The target is a bacterial VOC domain-containing protein, and the sequence used here may be a single domain of it. The site lies along a helix carrying D16, I19, A20, V23, G24 and K25, and continues through the loop at G27 and F28 into a strand carrying S29, L30 and D33. R41 sits nearby on a strand, and a second helix adds G86, A89, R90, Q93 and A94.

Target sequence: MPRRVALVSLLVADYDEAIAFYVGKLGFSLVEDTDMGHGKRWVVVSPGGDGTQFLLARAVGEQAEAIGRQGGGRVWLFLHTDDFAGDHARMSQAGVRFLEEPRHEAYGTVVVFEDLSGNRWDLMQPKA

The binder is a 112-residue nanobody, numbered sequentially along its chain and not by an antibody scheme.

Starting design: EVQLVESGGGLVQAGGSLRLSCVASGIDVSKAQMAWYRQPPGNERDWVATIVKDKLIYADSVKGRFTVSRDNAKNTLYLQMNSLEPEDTATYYCWDQKNQIWGQGTLVTVSS

At the start, the binder's Q33 in CDR1 and Q97 in CDR3 hydrogen bond to the target's backbone between G27 and L30. CDR2 covers the target's I19, A20, V23 and L30 and reaches D33, while framework residues meet G24 and Q93. All structures and binding effects described here are computed, not measured, and may be mistaken. Mutations always refer to the binder, and each round is compared with the running best.

Round 1 makes K55H in CDR2. The lysine rests against the target's L30 and D33 and forms a salt bridge with D33, but it also lies close to the like charge of the target's R41. Predicted affinity increases sharply, and this becomes the running best. H55 keeps the L30 contact and hydrogen bonds to D33, although the binder's K53 loses a hydrogen bond to the backbone of the target's V31. A compact, mostly neutral ring probably suits this spot because it can engage the aspartate without being repelled by the arginine.

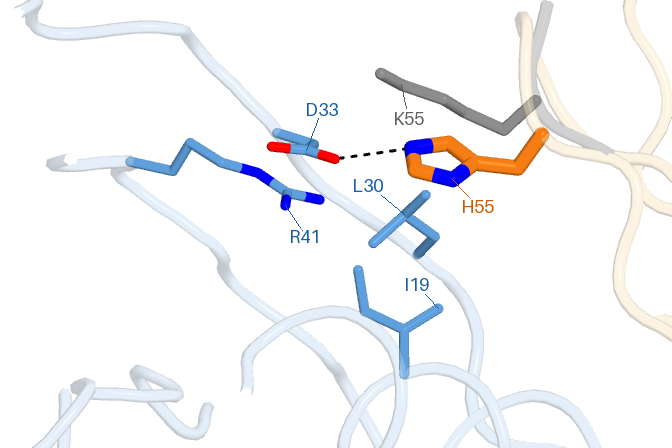
K55H is shown with the old side chain in gray, the new one in orange, and the target's I19, L30, D33 and R41 in blue. Here and below, any dashes link polar atoms that lie close in one sampled model; the text follows the consensus of the predictions, so the two can differ.

Round 2 tries H55N, replacing the ring that touches the target's L30 and bonds to D33. The mutation is predicted to be strongly deleterious. The variant has no dependable placement on the target, so its contacts cannot be read. Asparagine can also donate a hydrogen bond, which suggests that the histidine's reach and flat surface matter as well.

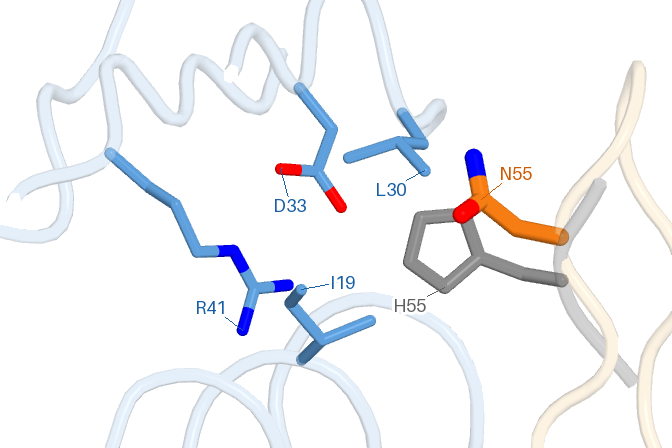
H55N is shown beside the target's I19, L30, D33 and R41.

Round 3 turns to T50Y in CDR2, where the threonine only grazes the target's V23 and G24 in the running best. Predicted affinity falls steeply, and the binding orientation becomes uncertain. A light contact need not mean spare room, and a large aromatic ring may crowd the target's helix.

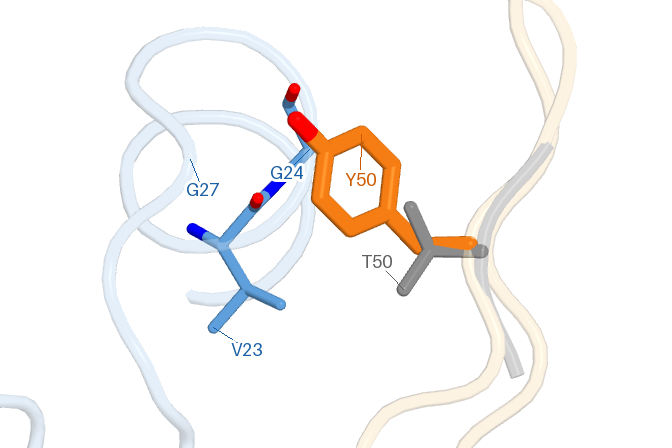
T50Y, laid onto the earlier design's pose, is shown with the target's V23, G24 and G27.

Round 4 combines Q33D/I57N. The binder's Q33 hydrogen bonds to the backbone of the target's F28 and L30 and touches S29, while I57 in CDR2 lies against A20 and V23. The pair is predicted to be highly damaging and yields no reliable complex. Aspartate is shorter than glutamine and lacks its donor group, and asparagine puts a polar amide on a nonpolar patch. Either could be responsible.

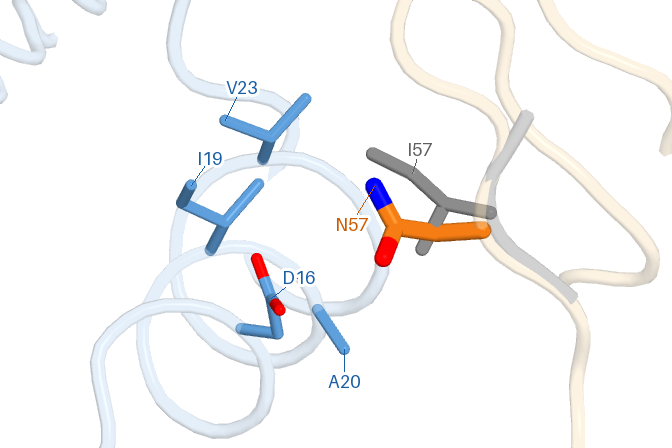
I57N, laid onto the earlier design's pose, is shown with the target's D16, I19, A20 and V23.

In round 5 the mutations are H55S/W95G. H55 contacts the target's L30 and D33, whereas W95 in CDR3 just brushes G27. A large decrease in predicted affinity follows, with no settled binding mode. Serine may be too short to span L30 and D33, and removing a tryptophan could loosen the support for CDR3. The two effects cannot be separated here.

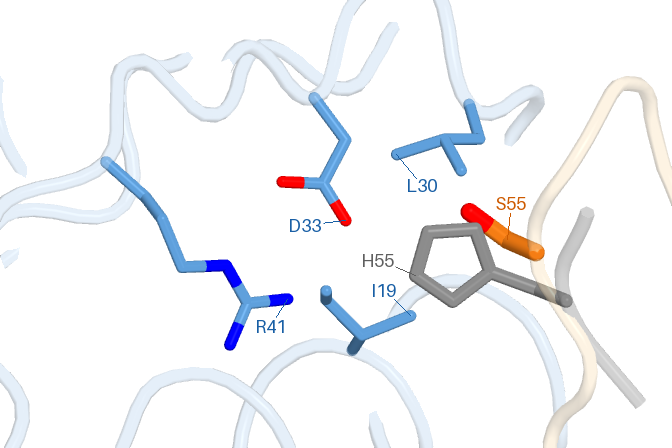
H55S is shown near the target's I19, L30, D33 and R41.

Round 6 introduces V52M in CDR2, at a valine that sits against the target's L30. This is predicted to be severely deleterious, and the binder can no longer be positioned with confidence. Methionine is also hydrophobic, so its extra length and flexibility are the more likely problem.

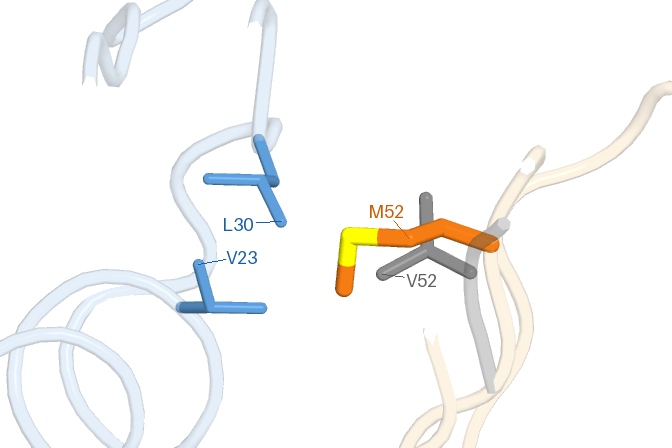
V52M is shown next to the target's V23 and L30.

Round 7 pairs K53Q/I57P, both in CDR2. K53 makes only glancing contact with the target's L30 and V31, and I57 covers A20 and V23. Predicted affinity drops a long way, and no trustworthy arrangement emerges. Proline removes a backbone donor and could distort the binder's strand, but a contribution from K53Q cannot be excluded.

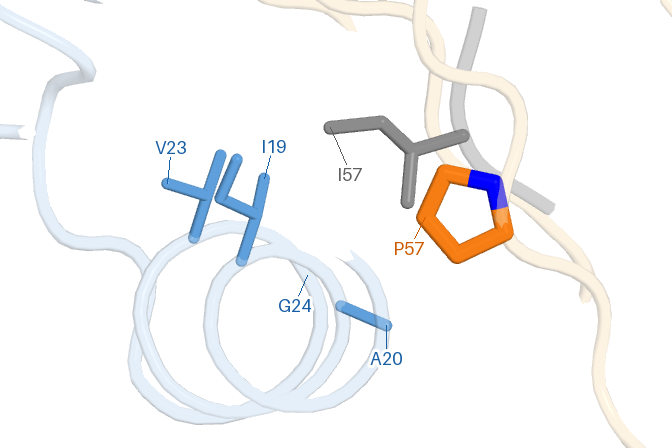
I57P is shown with the target's I19, A20, V23 and G24.

Round 8 tests V52Q, again at the valine that meets the target's L30. The change is predicted to be very damaging, leaving the geometry of the complex unresolved. Glutamine is both longer and more polar than valine. Taken with the methionine result, this suggests that the position needs a short side chain.

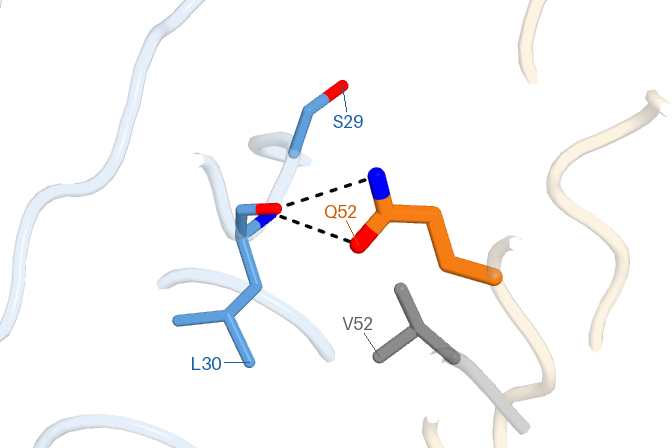
V52Q is shown beside the target's S29 and L30.

Round 9 makes T50I, at the threonine that skims the target's V23 and G24. Predicted affinity decreases greatly, and the modelled placement is unreliable. Isoleucine keeps threonine's branching but adds bulk and removes the hydroxyl. Since tyrosine also fares poorly, limited space is a plausible common cause.

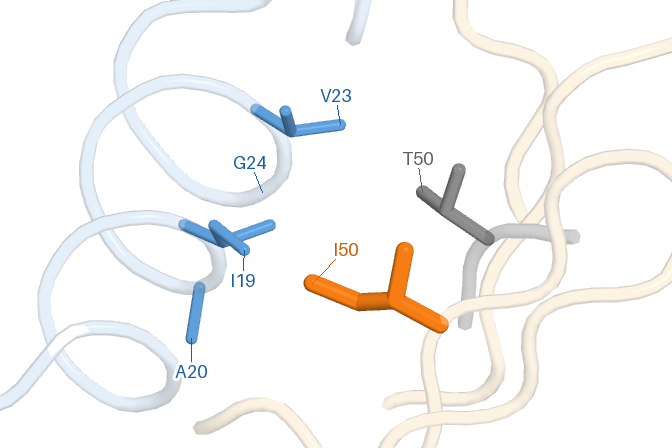
T50I is shown with the target's I19, A20, V23 and G24.

Round 10 tries H55Y, exchanging the histidine that contacts the target's L30 and D33 for another aromatic residue. The prediction is for a strongly deleterious effect, without a credible bound structure. Tyrosine carries its donor much farther from the backbone and may overshoot D33. With asparagine too short and lysine charged, histidine seems to offer a particular match of size and chemistry.

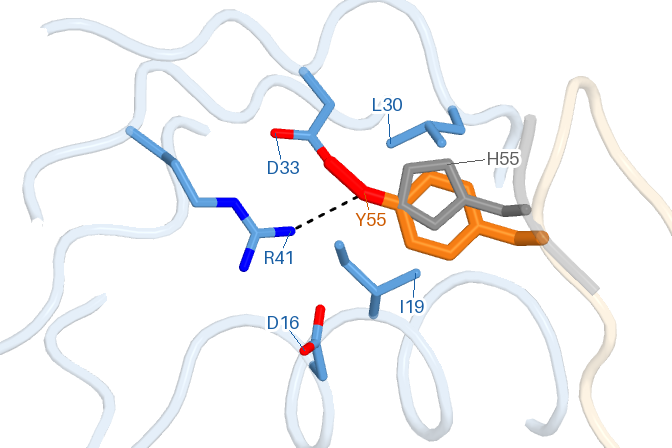
H55Y is shown among the target's D16, I19, L30, D33 and R41.

In round 11, Q33L replaces the binder's glutamine that bonds to the backbone of the target's F28 and L30 and leans on S29. Predicted affinity is much lower, and the binder finds no well-defined position. Leucine is roughly the same size but cannot form side-chain hydrogen bonds. The amide probably anchors CDR1 by pairing with the exposed edge of the target's strand.

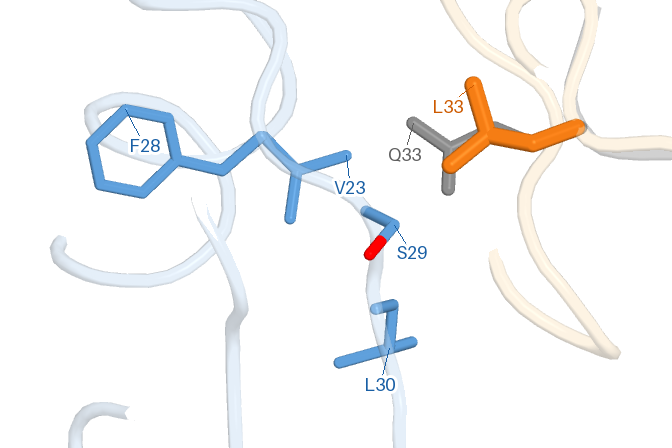
Q33L, laid onto the earlier design's pose, is shown with the target's V23, F28, S29 and L30.

Round 12 combines D54R/I57L in CDR2. D54 has no lasting contact with the target, and I57 lies against the target's A20 and V23. The pair is predicted to be highly advantageous, and both mutations enter the running best. R54 forms a salt bridge with the target's D33, despite coming close to R41. L57 keeps A20 and V23 and also touches I19, as H55 now does.

The charge reversal plausibly suits the acidic D33, and arginine at 54 can supply a salt bridge while H55 stays in place. Better nonpolar packing could also contribute, so this round alone credits neither mutation.

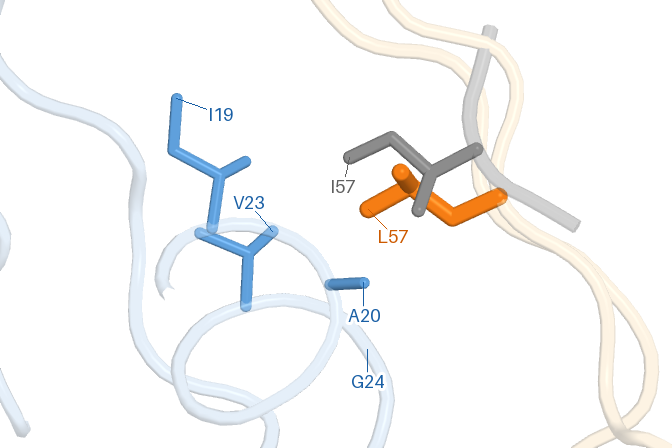
I57L is shown against the target's I19, A20, V23 and G24.

Round 13 makes M34L in CDR1, at a methionine with no persistent target contact. It is predicted to be beneficial, by a clear but smaller margin, and is carried forward. L34 does not contact the target either, but the binder's Q97 regains a hydrogen bond to the target's S29 that was present at the start. The leucine may alter packing inside the nanobody and so steady the loops, though the contacts do not establish this.

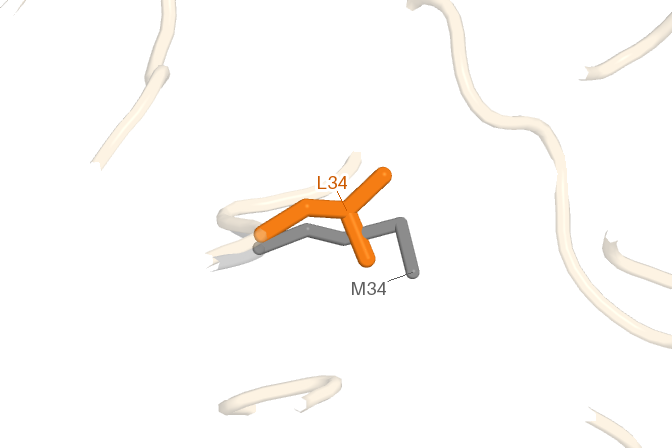
M34L is shown with no target residue close enough to be drawn.

Round 14 tests L57Q/Q97Y. L57 covers the target's A20 and V23, while Q97 hydrogen bonds to the G27 backbone and to S29, which it also lies against. Predicted affinity decreases sharply, and the docking becomes doubtful. Glutamine at 57 brings polarity to a hydrophobic patch, and tyrosine at 97 is unlikely to reproduce the amide's bonds. The loss could come from either or both.

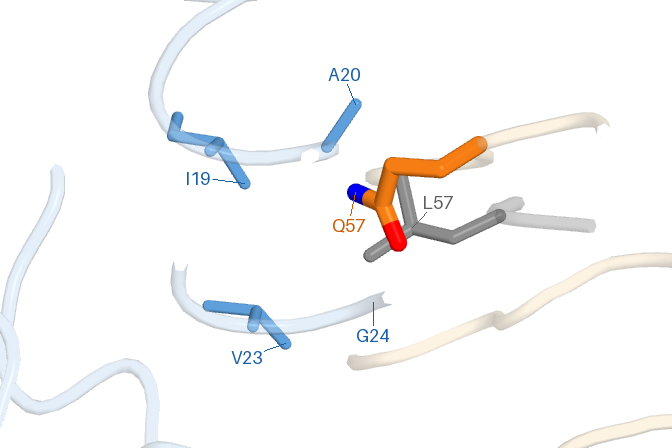
L57Q is shown near the target's I19, A20, V23 and G24.

Round 15 brings together V52I/Q97K, changing the valine against the target's L30 and the glutamine bonded to G27 and S29. The combination is predicted to be heavily damaging. I52 still touches L30, but the binder's K53 no longer does. K97 keeps the bond to the G27 backbone and rests against F28 and S29, but lacks the hydrogen bond to S29. A slight displacement of CDR2 and the loss of glutamine's ability to both donate and accept bonds are each plausible causes.

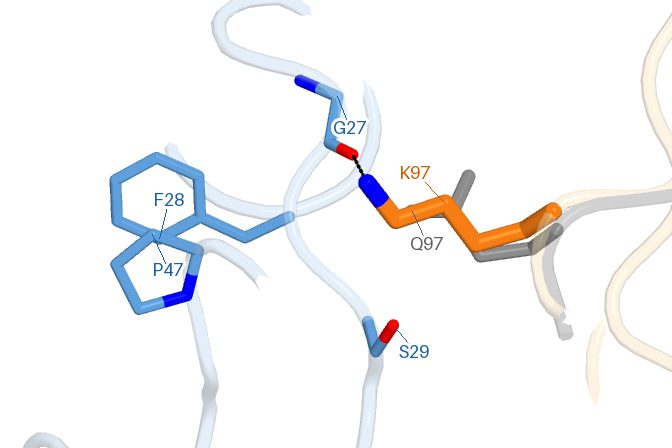
Q97K is shown with the target's G27, F28, S29 and P47.

Round 16 makes L57I, restoring the original residue where leucine contacts the target's A20 and V23. The mutation is predicted to be neutral, and the running best keeps leucine. I57 touches the same residues, so either branched hydrocarbon appears to serve. This points to D54R as the main source of the gain in round 12, although the comparison is now made with M34L present.

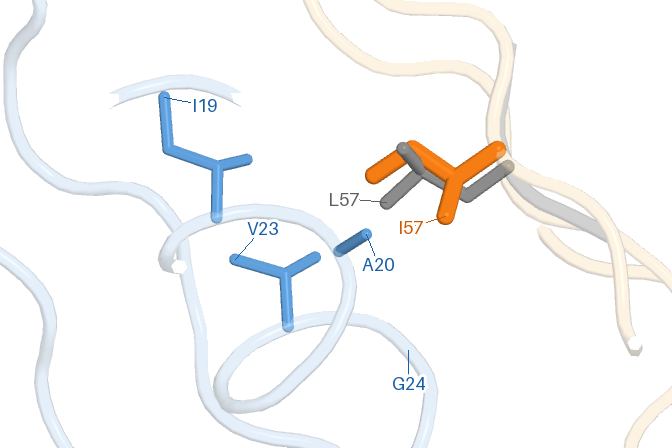
L57I is shown against the target's I19, A20, V23 and G24.

Round 17 takes V52I alone, adding a carbon to the valine that meets the target's L30. Predicted affinity plainly decreases, and valine stays. I52 keeps its L30 contact, but the binder's K53 loses its own, and Q97 loses the hydrogen bond to the target's S29. Even a little extra bulk seems to shift the interface, in keeping with methionine and glutamine here. The larger loss in round 15 suggests that Q97K does further harm in that pair.

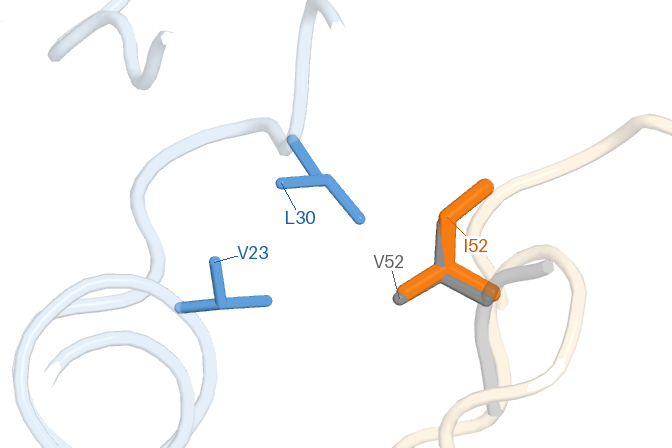
V52I is shown beside the target's V23 and L30.

The best design overall is the one from round 13, carrying M34L/D54R/K55H/I57L. Its predicted binding is far better than that of the start, and its interface is modelled with confidence.

Final design: EVQLVESGGGLVQAGGSLRLSCVASGIDVSKAQLAWYRQPPGNERDWVATIVKRHLLYADSVKGRFTVSRDNAKNTLYLQMNSLEPEDTATYYCWDQKNQIWGQGTLVTVSS

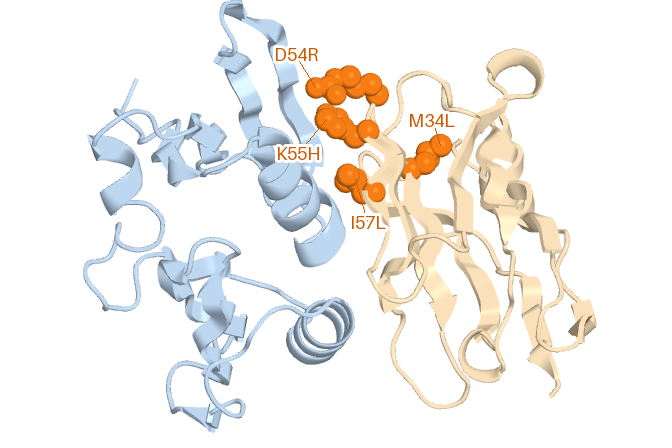
The whole final complex is shown with the target in pale blue, the binder in pale orange, and the side chains that differ from the start as orange spheres.

On this target, the predictions favor amides facing the stretch from G27 to L30. The binder's Q33 bonds to the F28 and L30 backbone, and its Q97 bonds to the G27 backbone and S29. The target's nonpolar patch is best met by a compact valine at binder position 52, against L30, and by leucine or isoleucine at 57, against A20 and V23.

Around the target's D33, the predictions favor histidine at 55, which bonds to D33 and touches I19. They also favor arginine at 54, which in the final model forms salt bridges with both D16 and D33 while remaining near R41. Leucine at 34 appears to help indirectly. The framework completes the interface, with the binder's W47 against the target's G24 and K25, D60 paired with K25, and Y37, E44 and D46 against R90, A89 and Q93, though no round tests these positions.

The predictions argue against extra bulk at binder positions 50 and 52, and against replacing Q33 or H55. They also disfavor polar residues or proline at 57 and replacements for Q97, but that evidence comes only from paired mutations and is less certain.